A binder to this site on the plasmid stabilization system protein ParE faced a mixed chemical problem. A helix presented aromatic side chains among glutamates, so covering its hydrophobic surface risked burying charge, while a neighbouring strand offered backbone groups that demanded precise hydrogen-bond geometry. All structures and binding outcomes here were computed, and none was measured.

Target sequence: MYRISITAQAQAEADAAYAWMYEHISPIFAEKWYQQLFENIETLTRHPNRCPIASESHKFPVEIRELLYGRSKHSKHRILFTVADDVVQILYVRHTARDEEES

Starting binder, a nanobody: EVQLQASGGGLVQPGGSLRLSCAASGITVSDVLTSWYRQAPGKQREVVATISKKGTEIYQDSVEGRFTISRDMAKNTVYLQMNSLKPEDTAVYFCNARDLDGGGESYWGQGTQVTVSS

Co-folded model of the target and the binder:
């Protein structure tokens, strides 16, 4: 099993997304989204290399993978992480760049 | 009524250890997501460690390998074991619980001061 660490950047991005959903959708929605974030991060304790390499991975000095999660297009996010030894490091939590109208 | 009581802070020298306790009442610690936060003077409050309902531990990268979050179901208490303490760890530490079954309510304990100085 892998240990999980999270960067200050990823935590700040998760908190910002939570605050936005709290304010613009509802407190209940924001809390459920936050719960799902942690549940998805927990899945990376096993087989994190199952996740595809992120399209922007070439821009980083290490290989970056992505895990998508979310309840709706407004709450869909990418967990961007790298794997080193027995540690999964969560680097970013970012809203997906596209909505349904762009696809 | 949900209450969280954080304790165990103190003054230690660099390289020392402390164990913080967050005793819960009105909730069961295995039913909630519990986090330890800290706030240094003039800085924003930041999360340092989280334990999920399943017991999965997540650490801020600056404390990973030095801090350990755990819980004791019999005492309904969450702990933060802090080893290899550095002056940068000086802060007021707070525990936070999120009750995801109760509509996502969040509860805060009062802070406990940790001071690391030579």
């Amino acid at each position: 099993m892998y240990r999980i660490s999270i960067t200050a950047q990823a935590q700040a991005e998760a908190d910002a997304a939570y605050a936005w959903m709290y304010e613009h959708i509802s407190p209940i929605f924001a809390e459920k989204w936050y719960q799902q974030l942690f549940e998805n991060i927990e899945t990376l304790t096993r087989h994190p290399n199952r996740c595809p390499i992120a399209s922007e991975s070439h821009k980083f000095p290490v290989e970056i993978r992505e895990l998508l999660y979310g309840r709706s297009k407004h709450s869909k996010h990418r967990i961007l992480f790298t794997v080193a030894d027995d540690v999964v490091q969560i680097l970013y939590v970012r809203h997906t760049a596209r909505d349904e109208e762009e696809s | 009524e949900v209450q969280l009581q954080a304790s165990g802070g103190g003054l230690v020298q660099p390289g020392g250890s402390l164990r913080l306790s967050c005793a819960a009442s009105g909730i069961t610690v295995s039913d909630v997501l519990t986090s330890w936060y800290r706030q240094a003077p003039g800085k924003q409050r930041e999360v340092v460690a989280t334990i999920s309902k399943k017991g999965t531990e997540i650490y801020q990268d600056s404390v990973e390998g030095r801090f350990t979050i755990s819980r004791d179901m019999a005492k309904n208490t969450v702990y933060l074991q802090m080893n290899s303490l550095k002056p940068e760890d000086t802060a007021v530490y707070f525990c936070n619980a999120r009750d995801l079954d109760g509509g996502g309510e969040s509860y805060w304990g009062q802070g406990t001061q940790v001071t690391v100085s030579s």

Numbering is sequential along each chain, not an antibody scheme. In the starting model, binder Leu33, Thr50 and Ile58 packed on target Phe38, and binder Ser52 and Thr56 met target Glu42. Binder Tyr59 and Asp61 paired with the target strand through their backbones, while in CDR3, Arg98 formed a salt bridge with target Glu31. Each candidate was made from, and compared with, the current lead, initially this design.

## Candidate 1

The Thr56Asn + Leu100Tyr variant was predicted to bind far less tightly than the current lead. Binder Thr56 in CDR2 had packed on target Glu42, and Leu100 in CDR3 on target Gln35. The variant could not be placed reliably, so its contacts were unknown. Losing threonine's branched shape or accommodating a large ring could have been responsible.

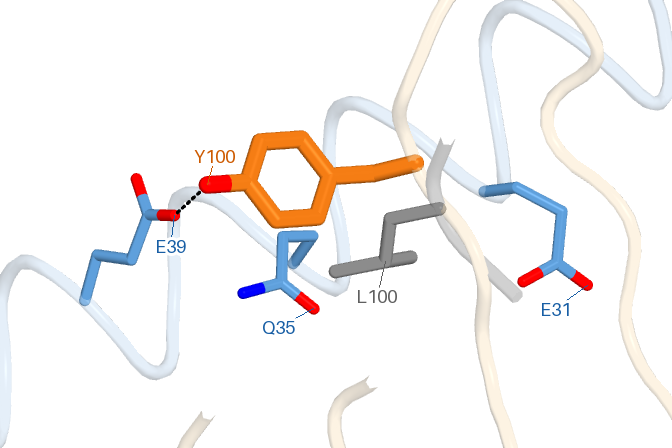
Leu100Tyr near target Glu31, Gln35 and Glu39, with the old side chain gray, the new one orange and target residues blue. Throughout, dashed lines are the polar contacts of just the one model drawn; only those that persist from model to model count as bonds in the text.

## Candidate 2

Upon Thr50Glu + Glu57Tyr, the complex was expected to form far less readily, and no trustworthy pose emerged. In CDR2, Thr50 had packed on target Phe38, whereas Glu57 only grazed target Ile4. Burying a carboxylate against an aromatic ring was the more obvious chemical liability, although the two mutations were not separated.

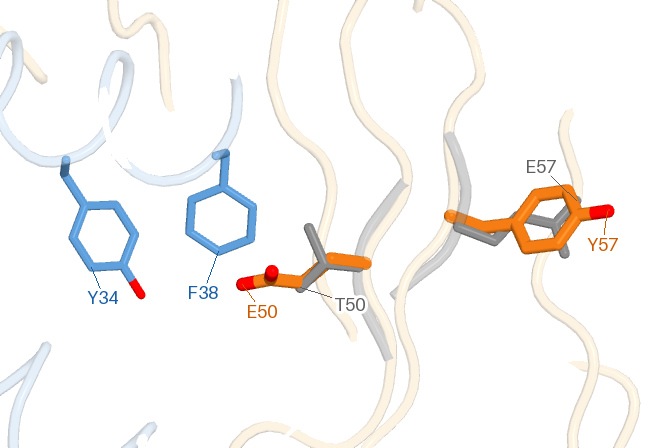
Thr50Glu + Glu57Tyr, laid onto the earlier design's pose, with target Tyr34 and Phe38.

## Candidate 3

The computed verdict on Ser52Thr + Tyr59Pro, both in CDR2, was strongly beneficial, and it became the current lead. Binder Thr52 kept serine's hydrogen bond and packing with target Glu42. Pro59, which has no amide hydrogen, gave up the backbone bond to target Ile4 but retained that to Ile6. Elsewhere, binder Leu100 gained packing on target Lys32, and binder Ile58 left target Ile41.

These contacts did not explain so large a gain. Both new residues restrict backbone motion, so they may have held CDR2 in a suitable shape.

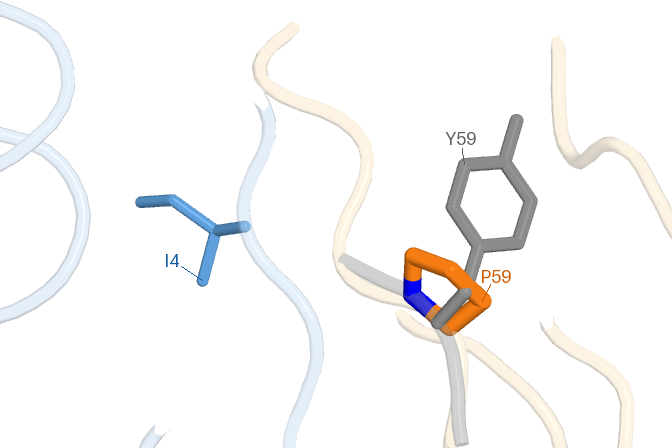
Tyr59Pro beside target Ile4.

## Candidate 4

The Lys53Arg variant's engagement with the target likely remained steady, and the mutation was not kept. Lys53 in CDR2 had only brushed target Gln35 and Glu39; arginine packed on the former and made a salt bridge with the latter. Desolvating the charges and ordering a flexible side chain may have cancelled the benefit.

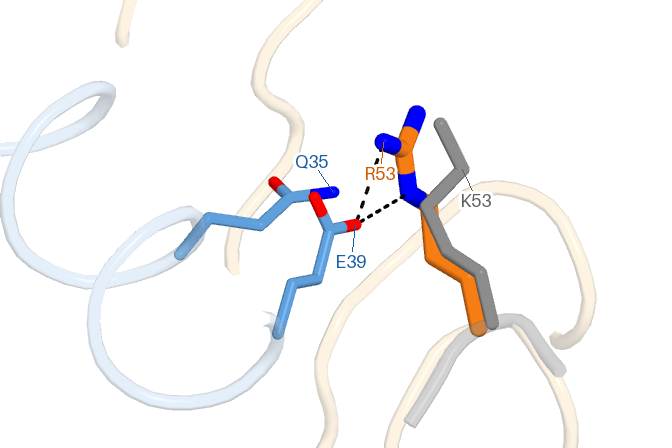
Lys53Arg with target Gln35 and Glu39.

## Candidate 5

In this binder, Arg98Trp + Leu100Pro sharply reduced predicted binding and left the pose uncertain. Binder Arg98 had paired with target Glu31 and packed on Tyr34, while binder Leu100 lay against target Glu31, Lys32 and Gln35. Tryptophan could not replace the positive charge, and proline may also have distorted CDR3.

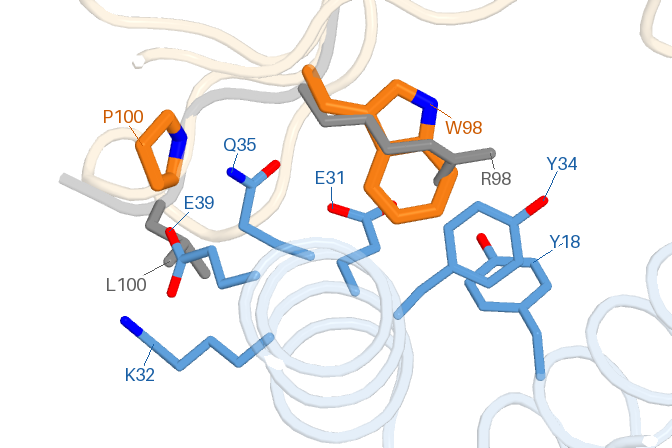
Arg98Trp + Leu100Pro with target Tyr18, Glu31, Lys32, Tyr34, Gln35 and Glu39.

## Candidate 6

The Thr52Ser + Pro59Ser variant was expected to bind less tightly than the current lead. Binder Ser59 restored the backbone bond to target Ile4. Binder Ser52 still hydrogen-bonded to target Glu42 but no longer packed on it, and Glu42 also lost its packing with binder Lys54 and its hydrogen bond with binder Thr56. A looser CDR2 may have cost more than the recovered bond supplied.

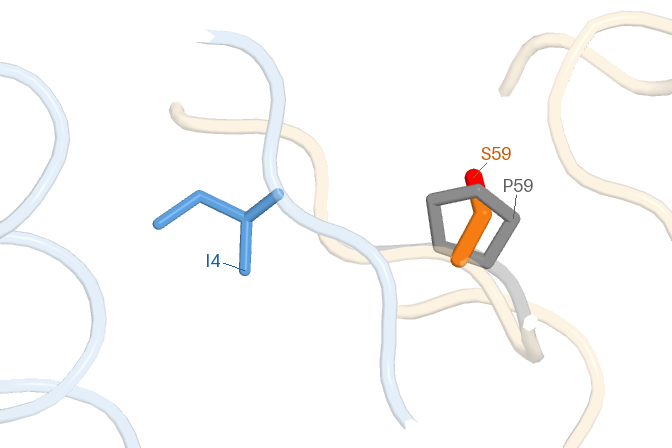
Pro59Ser beside target Ile4.

## Candidate 7

Upon Arg98Ile + Gly104Asp, both in CDR3, the modelled complex formed far less readily. Binder Ile98 packed on target Glu31, Tyr34 and Gln35, but the salt bridge was gone. Binder Asp104 made only glancing contact with target Ile28 and Glu31. Removing a positive charge while adding a negative one near that glutamate plausibly made the patch repulsive.

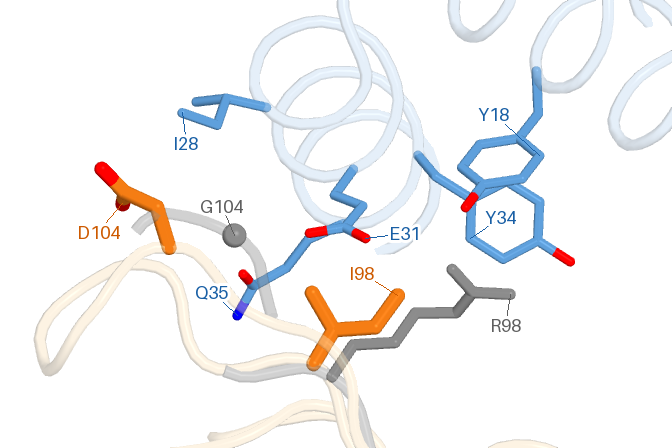
Arg98Ile + Gly104Asp with target Tyr18, Ile28, Glu31, Tyr34 and Gln35.

## Candidate 8

The predicted verdict on Thr52Arg + Pro59Tyr was strongly detrimental, with no dependable pose. Binder Thr52 had hydrogen-bonded to target Glu42, and Pro59 to the backbone of target Ile6. Tyr59 had been compatible with a defined pose at the start, so suspicion fell on arginine, which offered a complementary charge but was perhaps too long for the space.

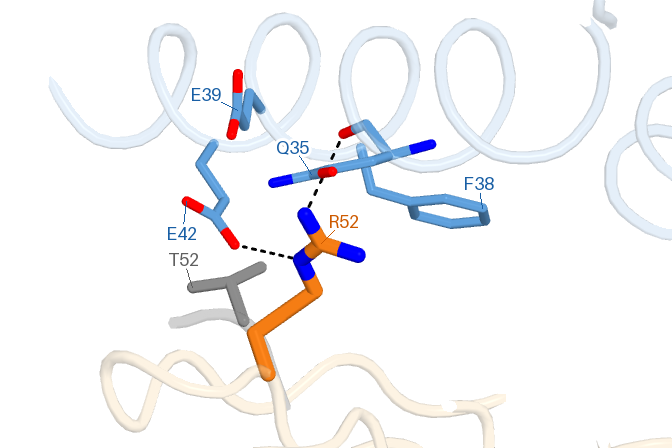
Thr52Arg with target Gln35, Phe38, Glu39 and Glu42.

## Candidate 9

The Leu33Glu + Gly104Tyr variant's engagement likely faded sharply, and its placement was unresolved. Leu33 in CDR1 had packed on target Gln35 and Phe38, whereas binder Gly104 had scarcely reached target Glu31. Glutamate would have brought charge onto a hydrophobic contact, and tyrosine may have crowded CDR3.

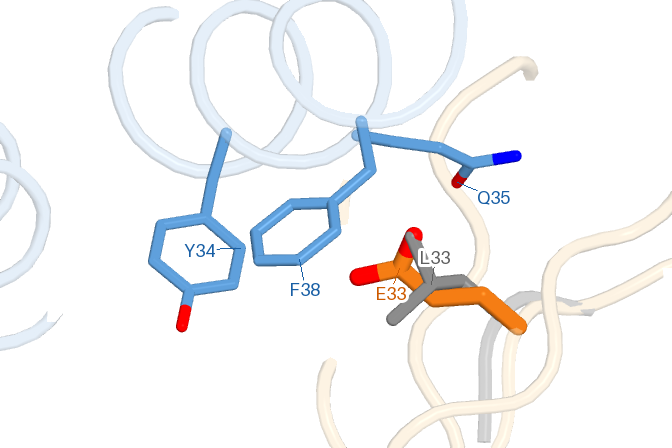
Leu33Glu, laid onto the earlier design's pose, with target Tyr34, Gln35 and Phe38.

## Candidate 10

In this binder, Pro59Tyr + Gly104Ala left predicted binding about the same, and the current lead stood. Binder Tyr59 regained the backbone bond to target Ile4, and Ala104 packed on target Ile28 and Glu31, while binder Gln60 lost its packing on target Ala8. The mutations could have been individually neutral or could have offset each other.

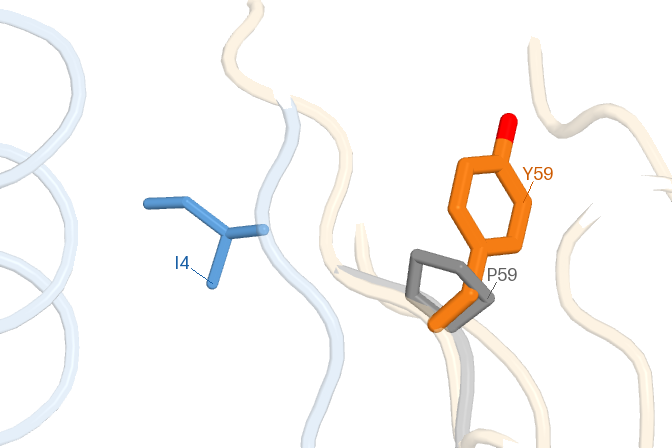
Pro59Tyr beside target Ile4.

## Candidate 11

The Lys53Gly + Thr56Tyr variant was predicted to bind far less tightly, and it yielded no credible pose. Binder Lys53 had been marginal to target Gln35 and Glu39, but Thr56 had both packed on and hydrogen-bonded to target Glu42. Tyrosine would have held its hydroxyl much farther out, and glycine may have loosened the loop.

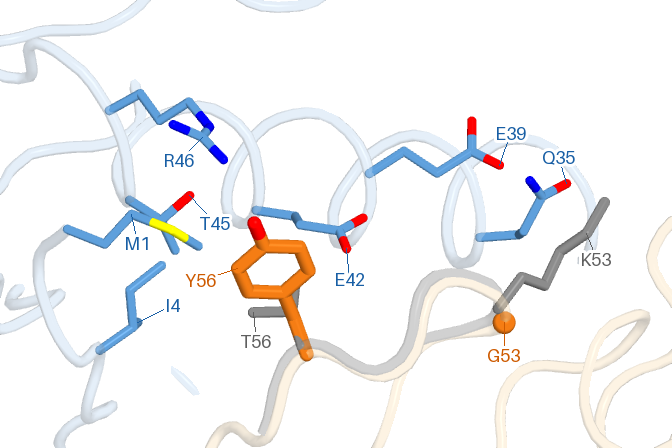
Lys53Gly + Thr56Tyr with target Met1, Ile4, Gln35, Glu39, Glu42, Thr45 and Arg46.

## Candidate 12

Upon Gly104Ala alone, the complex was predicted to form more readily, and this became the current lead. The added methyl turned a faint contact into packing on target Ile28 and Glu31, and binder Arg98 gained a hydrogen bond involving backbone with target Gln35. Alanine may have both filled a small gap and steadied CDR3. Because candidate 10 differed only in carrying Tyr59, the comparison also favored proline at that position.

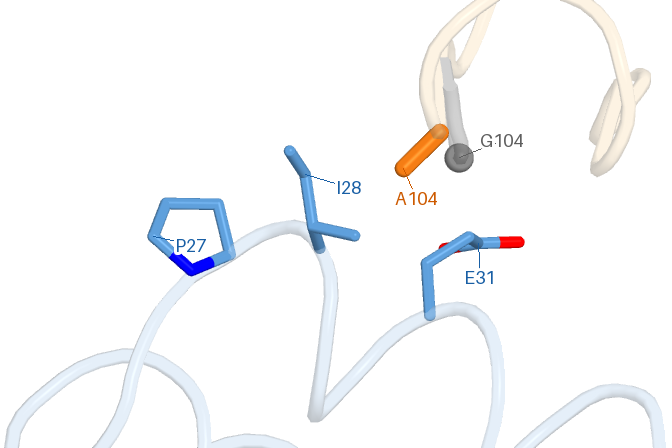
Gly104Ala with target Pro27, Ile28 and Glu31.

## Candidate 13

The computed verdict on Arg98Leu + Ala104Pro was strongly detrimental. Binder Leu98 preserved packing on target Glu31 and Tyr34 but lost the salt bridge and the bond to target Gln35. Binder Pro104 packed on target Pro27 and Ile28, leaving Glu31. As in candidate 7, hydrophobic contact apparently could not replace arginine's polar interactions, though position 104 had again changed too.

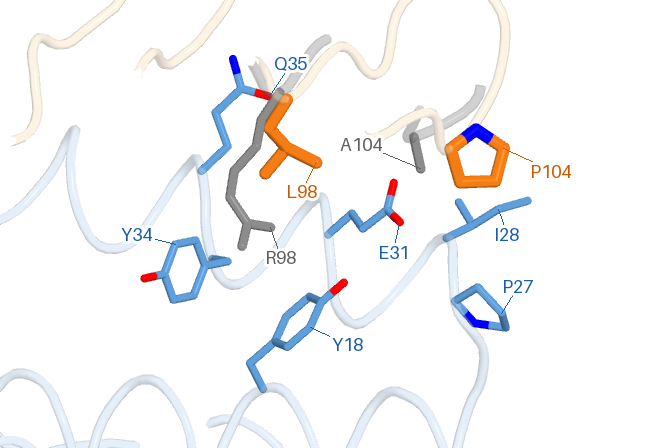
Arg98Leu + Ala104Pro with target Tyr18, Pro27, Ile28, Glu31, Tyr34 and Gln35.

## Candidate 14

The Ile58Gln + Arg98Lys variant's engagement likely dropped steeply, and modelling settled on no reliable pose. Ile58 in CDR2 had linked the target's strand and helix by packing on Ile4, Ile6 and Phe38, a poor environment for a polar amide. Lysine kept the charge at binder position 98 but lacked arginine's broad hydrogen-bonding group. Either change could have sufficed.

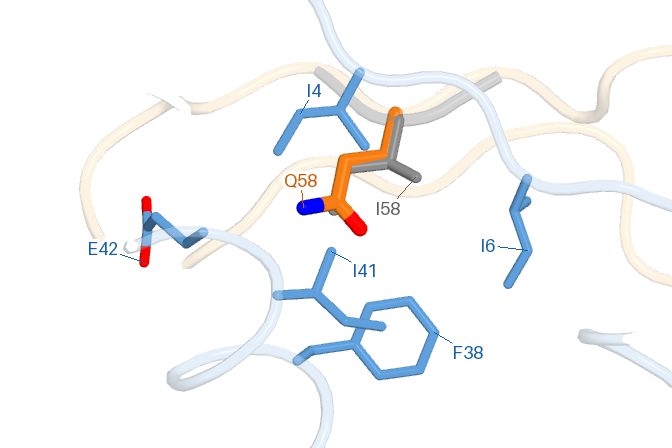
Ile58Gln, laid onto the earlier design's pose, with target Ile4, Ile6, Phe38, Ile41 and Glu42.

## Candidate 15

In this binder, Asp99Arg + Leu100Ala boosted predicted binding, and the pair joined the current lead. Both new CDR3 residues only skimmed target Glu31 and Gln35, whereas Leu100 had packed on target Lys32 and Gln35. The gains appeared elsewhere: binder Lys53 formed a salt bridge with target Glu39, and binder Arg98 a hydrogen bond with target Tyr18. The charge reversal may have suited the acidic helix, or the smaller alanine may have let the loop settle.

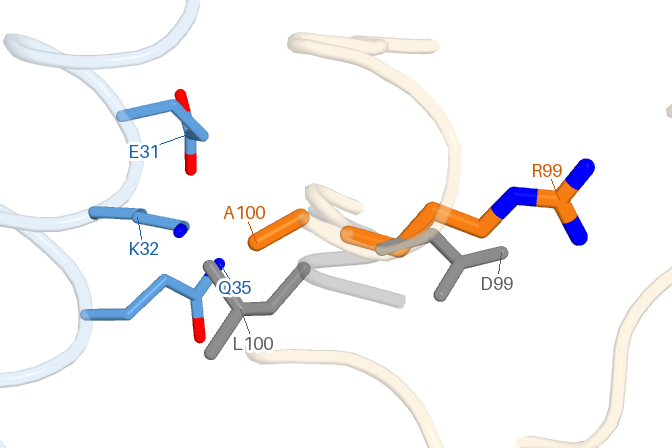
Asp99Arg + Leu100Ala with target Glu31, Lys32 and Gln35.

## Candidate 16

The Pro59Tyr + Ala104Gly variant was expected to bind less tightly than the current lead. Binder Tyr59 recovered the bond to target Ile4, but Gly104 gave up alanine's packing on target Pro27 and Glu31. The binder also lost the contacts of Lys53 with target Glu39, Asp61 with target Ile6 and Arg98 with target Tyr18. The result agreed with candidates 10 and 12.

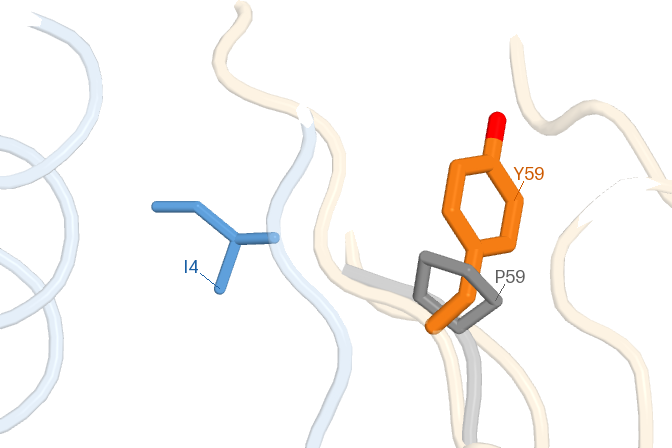
Pro59Tyr next to target Ile4.

## Candidate 17

Upon Thr52His + Pro59Phe, the complex was predicted to form far less readily. Binder His52 packed on target Phe38, Glu39 and Glu42, but its hydrogen bond went to Glu39 instead of Glu42. Binder Phe59 bonded to the backbones of target Ile4 and Ile6. Binder Gln60 and Asp61 lost packing on target Ala8 and Ile6, respectively, and binder Arg98 lost its bond to target Tyr18. The bulkier residues may have shifted the whole interface.

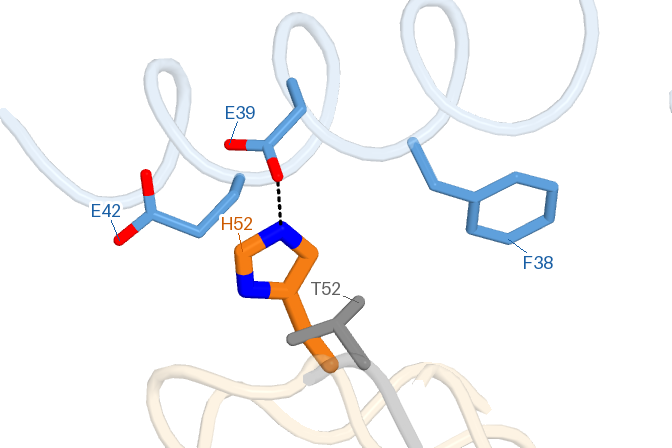
Thr52His with target Phe38, Glu39 and Glu42.

## What the predictions favored

The best design was candidate 15, carrying Ser52Thr + Tyr59Pro + Asp99Arg + Leu100Ala + Gly104Ala. It had a confidently modelled interface and was predicted to bind far better than the start.

Final sequence: EVQLQASGGGLVQPGGSLRLSCAASGITVSDVLTSWYRQAPGKQREVVATITKKGTEIPQDSVEGRFTISRDMAKNTVYLQMNSLKPEDTAVYFCNARRADGGAESYWGQGTQVTVSS

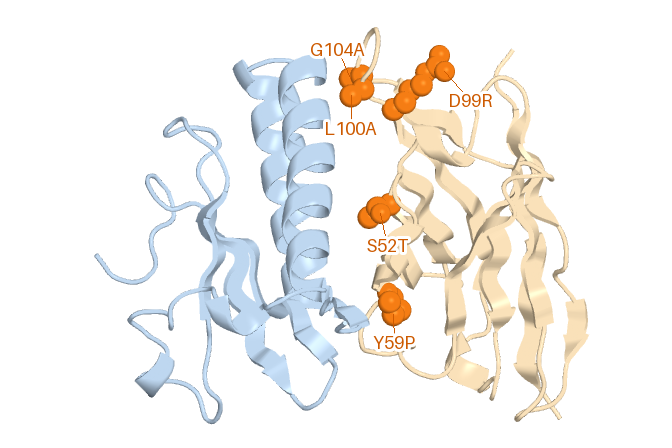
The whole final complex, with the target pale blue, the binder pale orange and side chains that differ from the start as orange spheres.

The predictions favored uncharged packing on target Phe38 from binder Leu33, Thr50 and Ile58, with the isoleucine also covering target Ile4 and Ile6. Target Glu42 was best served by compact hydroxyl side chains, the threonines at binder positions 52 and 56. Along the strand, binder Pro59 and Asp61 bonded to the backbone of target Ile6, and binder Glu64 paired with target Arg3. Proline was preferred to tyrosine despite forfeiting a hydrogen bond.

Near target Glu31, the models favored arginine at binder position 98, which also reached target Tyr18, Tyr34 and Gln35, and a small alanine at 104. Arg99 and Ala100 helped as a pair, and binder Lys53 was adequate opposite target Glu39.

The changes to avoid were charged or amide side chains against target Phe38, bulk at binder positions 52 and 56, added negative charge near target Glu31, and replacement of binder Arg98. These cautions were inferred from paired mutations, so each was less certain than the isolated, predicted benefit of Ala104.